Student: The target is TsaE, a bacterial protein of tRNA threonylcarbamoyladenosine biosynthesis: MKFITENISQTKKIAKDLAGKFILMAAKERVPRGAVIIALLGELGSGKTTFVQGFAHGFNIKKKIISPTFVLMRKFNLNNLPFKYFYHIDCYRINNPRELLGLGLEEIFKDPQNIILIEWADKIRQILPRGTNQIFLKHIGEKKREIIFKLSKTDLKK

The starting binder is a nanobody: QVQLQESGGGLVQAGGSLRLSCAASGRTSSILQMGWFRQAPGKEREFVAAINWRAGRTYDADSVKGRFAISRDNAKNTVYLQMNSLKPEDTAVYYCAAQSMISTNFEPSLFEYWGQGTQVTVSS

This is the structural model for those sequences.
Amino acid sequence: MKFITENISQTKKIAKDLAGKFILMAAKERVPRGAVIIALLGELGSGKTTFVQGFAHGFNIKKKIISPTFVLMRKFNLNNLPFKYFYHIDCYRINNPRELLGLGLEEIFKDPQNIILIEWADKIRQILPRGTNQIFLKHIGEKKREIIFKLSKTDLKK
Amino acid sequence: QVQLQESGGGLVQAGGSLRLSCAASGRTSSILQMGWFRQAPGKEREFVAAINWRAGRTYDADSVKGRFAISRDNAKNTVYLQMNSLKPEDTAVYYCAAQSMISTNFEPSLFEYWGQGTQVTVSS
Repeated sequence: MKFITENISQTKKIAKDLAGKFILMAAKERVPRGAVIIALLGELGSGKTTFVQGFAHGFNIKKKIISPTFVLMRKFNLNNLPFKYFYHIDCYRINNPRELLGLGLEEIFKDPQNIILIEWADKIRQILPRGTNQIFLKHIGEKKREIIFKLSKTDLKK
Repeated sequence: QVQLQESGGGLVQAGGSLRLSCAASGRTSSILQMGWFRQAPGKEREFVAAINWRAGRTYDADSVKGRFAISRDNAKNTVYLQMNSLKPEDTAVYYCAAQSMISTNFEPSLFEYWGQGTQVTVSS
């Protein structure tokens, strides 16, 4: 599924709508399959952090989300939703995926109460579970972005 | 809301040991890392040690490496700072802190929750 956005607000809207789809799916499903994991892929300036902000707004998170280079992972409590926790992970500075395993990431991935959005996810490709959703972002103009969803068949099929 | 309560401070002679405790209560499920900071008179609050709540990975400031050890008891929602080979330079108010993030930079501004502090005084 492919989208072209003309500005930041449109990118946030698409991300918010995707969060809503995962909320609806989780409310209807009772299969314990582990966390919903979304990998954001794209070069610097492709709109990944803007996408994260829009996605978080879909969970009614009002705190400003930024991706400073010294912050690897943030956890947000969710209220009155099928997911209990949202994690934002930024792998920009990761050189060895084992660094994340030492932080308990394997357990976080297995918990179906978690929804997880990972920037620079190609840095940790070898530890990502099968069924990880992929979102490709590309800068194609000054304010224009191309966004491609390659969603897992088990998460949003049907 | 998370509340942090320190204990274990006091007066000790140089070369001695103390163990600080910090009990967390309230909405503790939001915590990813806990740590200790200290503030000596006339100085800024500085990082001492931190621990990843889930995995137990620890971080130490260079000034205390080899002498101080941070640990946790998840069943009690408590973090400890074992302080050995204490020096007069370790005299400070020690603050427990917690954050809902994992960072490689331990600036006070990244920590959302703070205890009231406990005094540690090391005499020569």

How does it sit?

Tutor: Every structure and binding effect here is predicted by computation, not measured. Numbering is sequential along each chain, not by an antibody scheme.

The binder's CDR3 lies along a target strand and its adjoining loop, with backbone hydrogen bonds from Ser100 to target Lys75, Ile102 to target Leu72 and Met73, and Thr104 to target Phe70. In CDR1, Leu32 rests on target Met73 and Lys75, while CDR2 reaches target Leu103 and Glu107.

Student: In CDR2, Arg54 forms a salt bridge with target Glu107. What does p.Arg54His do?

Tutor: The calculation shows no real preference, so the starting design remains the running best. His54 hydrogen-bonds to target Glu107 and lies against Ile108, which may offset the lost charge pairing.

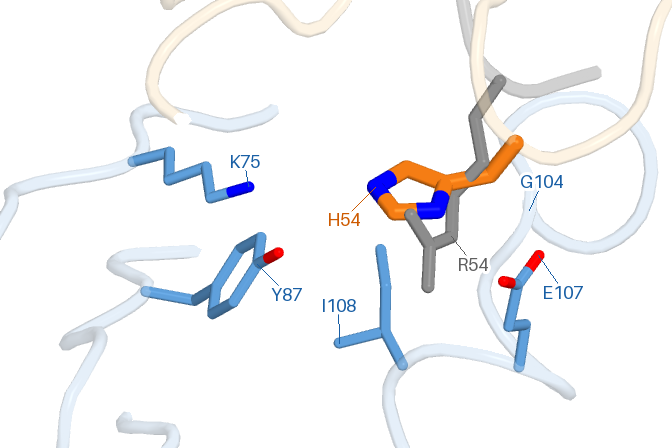
The p.Arg54His site, with the old side chain gray, the new one orange, and target residues including Glu107 and Ile108 blue. Only one of the repeated predictions is pictured each time, with dashes for its possible hydrogen bonds; only those that persist from model to model count as bonds in the text.

Student: Nearby, binder Arg57 only grazes target Glu99, Gly102 and Leu103. What about p.Arg57Lys?

Tutor: It is expected neither to help nor to hurt, and is not kept. Lysine preserves the charge and just brushes target Leu103, so probably little is at stake.

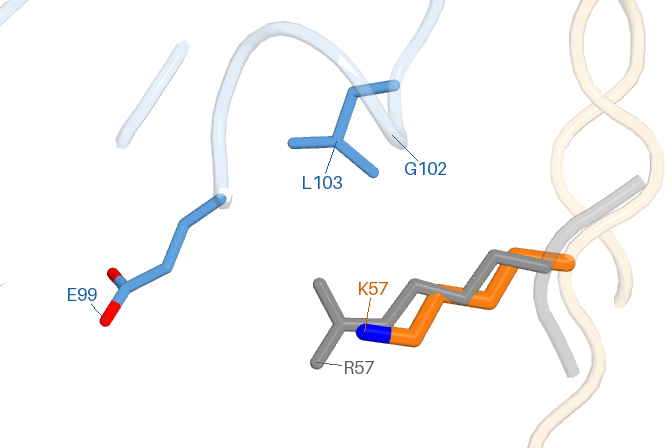
The p.Arg57Lys site with target Glu99, Gly102 and Leu103.

Student: In CDR3, Glu112 makes a salt bridge with target Lys63. How does p.Glu112Gln fare?

Tutor: It is disfavored by the calculation. Gln112 holds no lasting contact, and CDR2 contacts shift from target Leu103 toward Gly102. Glutamine is about the same size but neutral, which suggests that the negative charge matters.

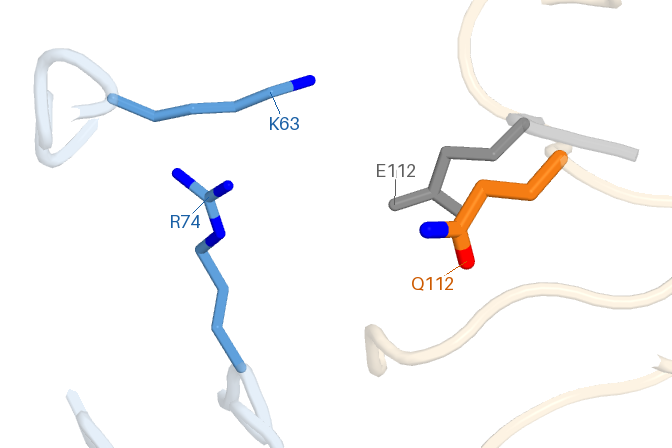
The p.Glu112Gln site with target Lys63 and Arg74.

Student: Binder Ala55 touches target Leu103, and binder Thr104 hydrogen-bonds to the backbone of target Phe70. What comes of p.Ala55Val/p.Thr104Leu?

Tutor: This design is more likely to bind, by the model, and becomes the running best. Val55 still meets target Leu103. Leu104 gives up threonine's side-chain hydrogen bond, keeps the backbone pairing, and settles against target Phe70 and Arg93. Burying more nonpolar surface is a plausible reason, though neither substitution can take sole credit.

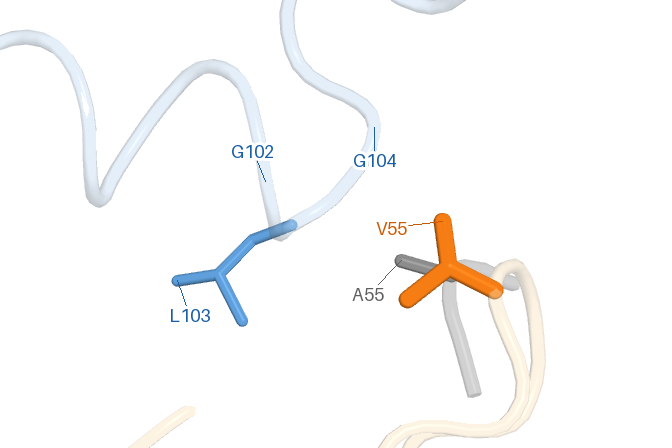
The p.Ala55Val site with target Gly102, Leu103 and Gly104.

Student: Ser30 in CDR1 scarcely reaches target Lys75 and Asn77. What happens with p.Ser30Ile?

Tutor: The calculation favors it, and it joins Val55 and Leu104 in the running best. Ile30 lies across target Lys75, Phe76 and Asn77, apparently covering strand surface that the small, polar serine leaves open.

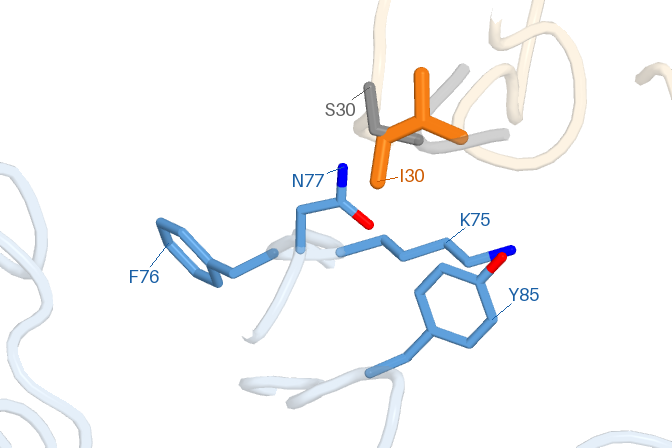
The p.Ser30Ile site with target Lys75, Phe76, Asn77 and Tyr85.

Student: Phe111 in CDR3 has no stable contact with the target. And p.Phe111Tyr?

Tutor: That is expected to hurt. Tyr111 makes no stable contact either. Elsewhere, binder Val55 loses target Leu103, while binder Asn52 and Ser103 gain contacts. These shifts do not clearly explain the result.

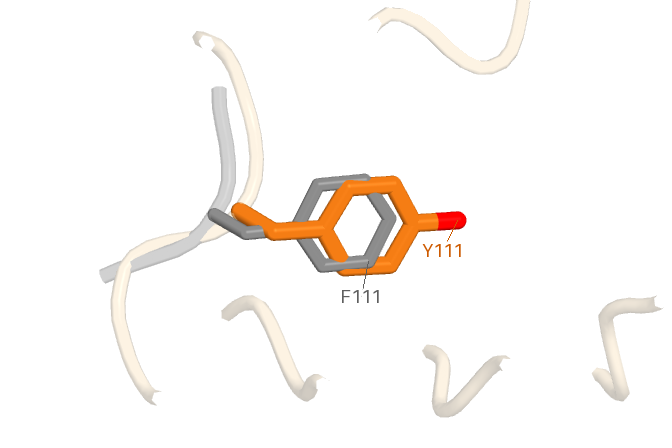
The p.Phe111Tyr site, with no target residue close enough to draw.

Student: Binder Leu32 sits on target Met73 and Lys75. What does p.Leu32Phe give?

Tutor: A design far less likely to bind, by the model. It cannot be placed reliably on the target, so there are no contacts to read. Perhaps the rigid ring is too bulky for this spot.

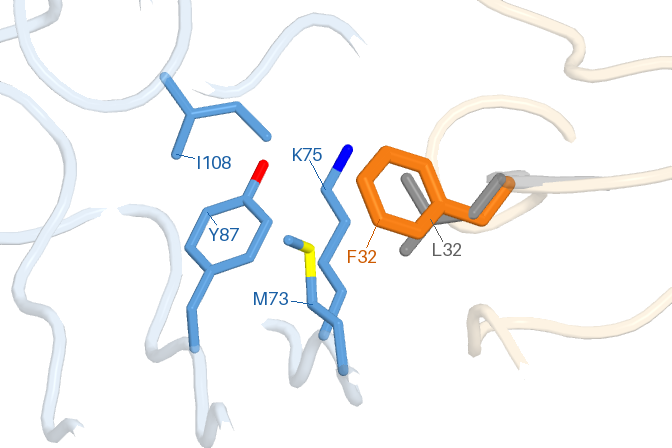
The p.Leu32Phe site with target Met73, Lys75, Tyr87 and Ile108.

Student: Binder Leu104 engages target Phe70 and Arg93, and Leu110, also in CDR3, now rests on target Val71. What about p.Leu104Pro/p.Leu110Tyr?

Tutor: The pair is disfavored by the calculation. Tyr110 stays on target Val71 and adds hydrogen bonds to Thr69, but Pro104 only skims target Phe70, and binder Asn105 loses that residue. Proline lacks an amide hydrogen and constrains the backbone, so it may disrupt the loop's pairing, although this design alone cannot assign blame.

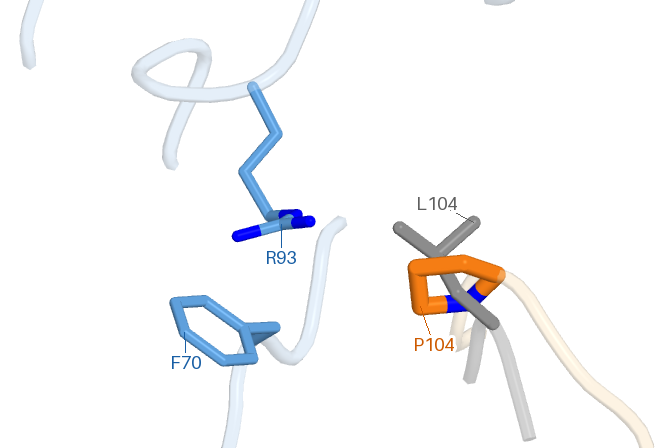
The p.Leu104Pro site with target Phe70 and Arg93.

Student: In CDR1, Ile30 covers target Lys75 through Asn77, and Leu32 covers target Met73 and Lys75. How does p.Ile30Phe/p.Leu32Met do?

Tutor: It is expected to hurt badly. Phe30 retains only target Asn77, while Met32 keeps leucine's partners and adds target Tyr87. Binder Ser29 loses a hydrogen bond to target Tyr85, and binder Arg54 loses its salt bridge. Together, the new shapes may seat CDR1 less well.

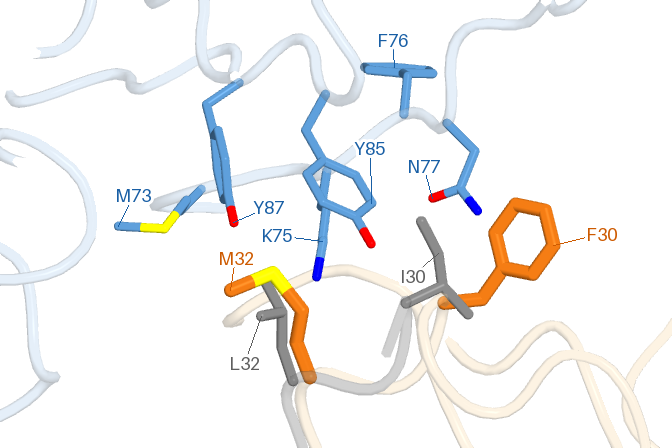
The p.Ile30Phe/p.Leu32Met sites with target Met73, Lys75, Asn77, Tyr85 and Tyr87.

Student: What if that leucine on target Met73 and Lys75 turns polar, with p.Leu32Gln?

Tutor: Binding is about as likely as before, by the model, and Leu32 stays. Gln32 keeps target Lys75 but loses Met73. Binder Arg54 gains target Tyr87 and Ile108, and binder Glu112 pairs with target Arg74, possibly compensating. Size and shape may matter more here than strict hydrophobicity.

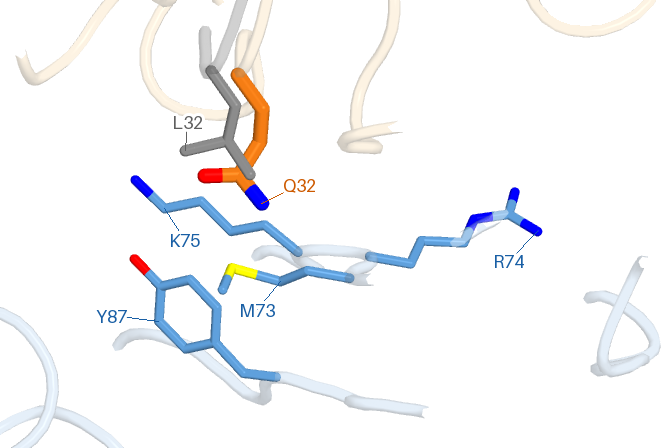
The p.Leu32Gln site with target Met73, Arg74, Lys75 and Tyr87.

Student: Binder Leu32 and Ser100 both meet target Lys75, the serine through its backbone. What follows from p.Leu32Gly/p.Ser100Leu?

Tutor: The calculation strongly disfavors it and finds no dependable arrangement of the complex. Glycine removes a packing side chain, and leucine might crowd the paired backbones, but their effects cannot be separated.

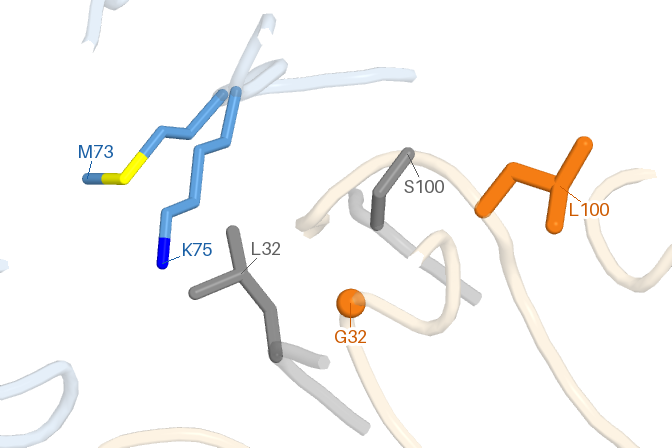
The p.Leu32Gly/p.Ser100Leu sites with target Met73 and Lys75.

Student: Back to binder Leu110, against target Val71. What does p.Leu110Tyr do alone?

Tutor: It is expected to make little difference and is not carried forward. Tyr110 simply takes over the contact with target Val71. That points to proline as the likely liability in p.Leu104Pro/p.Leu110Tyr.

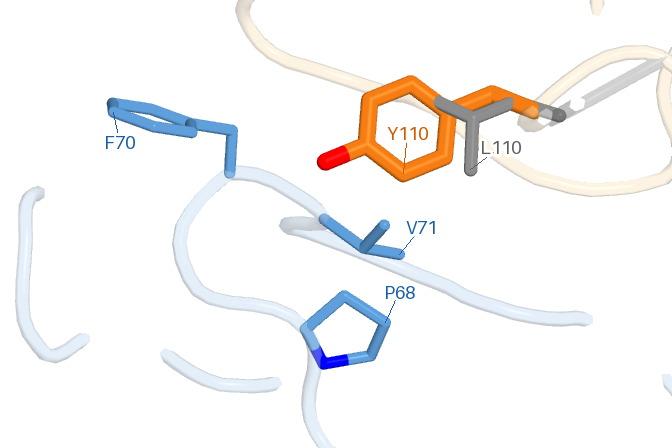
The p.Leu110Tyr site with target Pro68, Phe70 and Val71.

Student: Asn105 in CDR3 leans on target Phe70. And p.Asn105Trp?

Tutor: By the model, that makes binding less likely. Trp105 still touches target Phe70, and its large ring finds no new partner. The contacts leave the decline unexplained.

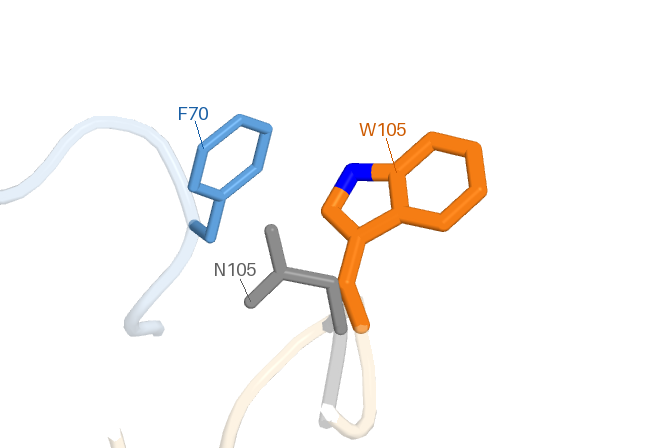
The p.Asn105Trp site with target Phe70.

Student: Within CDR3, Met101 contacts target Val71 and Arg74, and the Ile102 side chain contacts target Met73 and Leu103. What about p.Met101Val/p.Ile102Leu?

Tutor: This is expected to hurt. Both residues keep their partners, and the backbone bonds survive, so no missing contact accounts for it. Shortening one side chain and moving the other's branch point may loosen the fit.

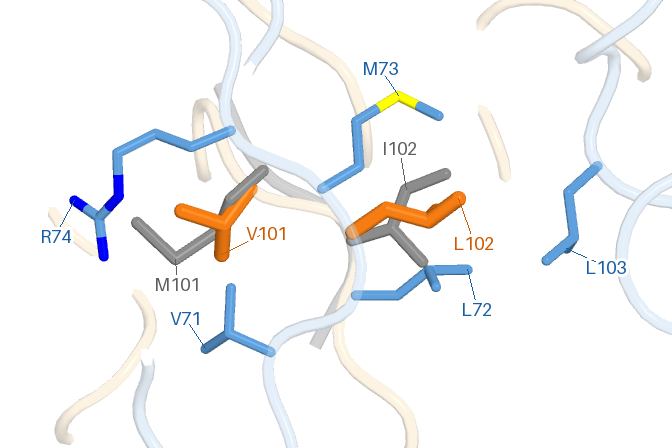
The p.Met101Val/p.Ile102Leu sites with target Val71, Leu72, Met73, Arg74 and Leu103.

Student: In the running best, Glu112 only brushes target Arg74. What does p.Glu112Trp do?

Tutor: It is heavily disfavored by the calculation. Trp112 makes only glancing contact with target Lys63 and Arg74. As with glutamine, a negative charge disappears near basic residues, so electrostatic attraction may count even without a steady salt bridge. Bulk could add to the cost.

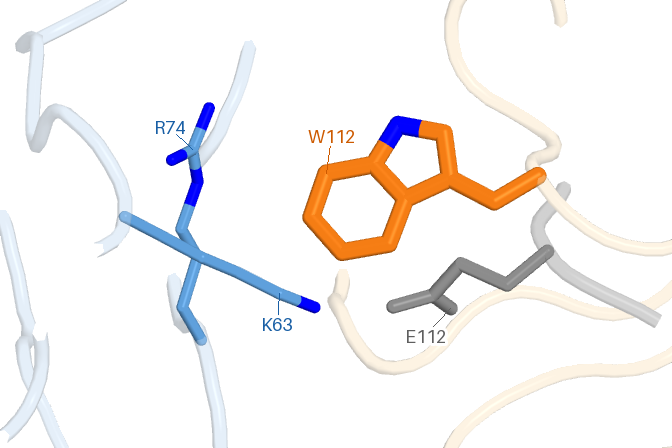
The p.Glu112Trp site with target Lys63 and Arg74.

Student: Arg27 in CDR1 grazes target Asn77 and Asn79, while binder Arg54 touches target Gly104 and pairs with Glu107. How does p.Arg27Glu/p.Arg54Asn fare?

Tutor: It is expected to help, and becomes the running best. Glu27 hardly reaches target Asn77, and Asn54 has no lasting contact. Elsewhere, binder Ser29 settles against target Tyr85, and binder Glu112 gains a salt bridge with target Arg74. A less positive binder may suit this lysine- and arginine-rich surface, but neither substitution is tested alone.

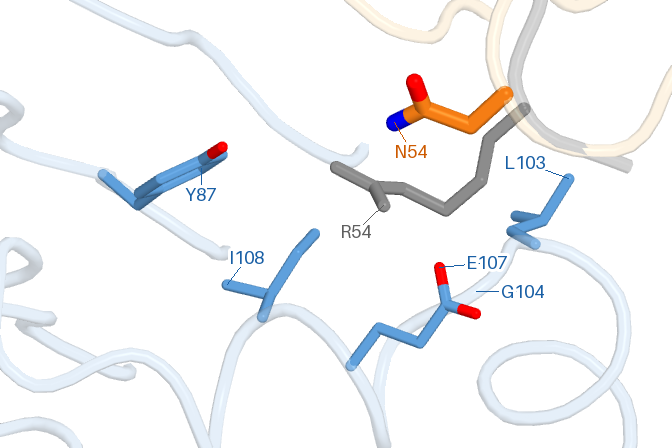
The p.Arg54Asn site with target Tyr87, Leu103, Gly104, Glu107 and Ile108.

Student: Where does that leave the binder?

Tutor: That design is the best overall and, by the model, far more likely to bind than the start, with a confidently predicted interface. It carries p.Arg27Glu/p.Ser30Ile/p.Arg54Asn/p.Ala55Val/p.Thr104Leu and reads: QVQLQESGGGLVQAGGSLRLSCAASGETSIILQMGWFRQAPGKEREFVAAINWNVGRTYDADSVKGRFAISRDNAKNTVYLQMNSLKPEDTAVYYCAAQSMISLNFEPSLFEYWGQGTQVTVSS

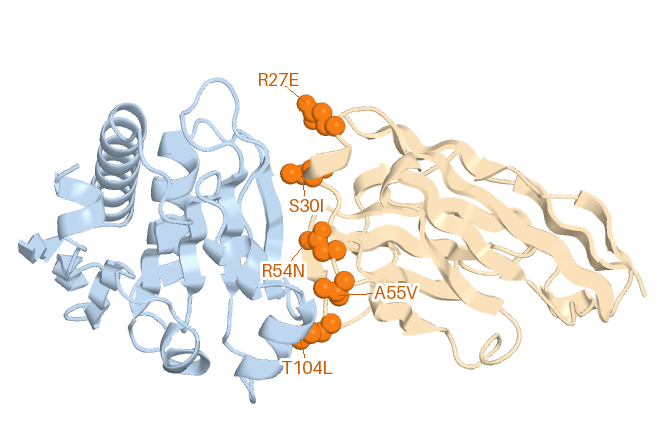
The whole final complex, with the target pale blue, the binder pale orange, and side chains that differ from the start as orange spheres.

Student: So what does this target want from a binder?

Tutor: The predictions favor a CDR3 whose backbone at positions 100, 102 and 104 pairs with the target between Phe70 and Lys75. Nonpolar side chains cover that stretch: Met101 on target Val71 and Arg74, Ile102 on target Met73, and Leu104 on target Phe70. On the flanks, they favor aliphatic Ile30 by target Asn77 and a medium-sized leucine or glutamine at binder position 32. Val55, favored together with Leu104, rests on target Leu103.

They also favor an acidic binder residue 112 facing target Lys63 and Arg74, and the joint replacement of binder Arg27 and Arg54, so the salt bridge to target Glu107 looks dispensable. In the binder, they argue against proline at 104, phenylalanine at 32, tryptophan at 105 or 112, and tyrosine at 111, as well as the pairs Phe30 with Met32, Gly32 with Leu100, and Val101 with Leu102.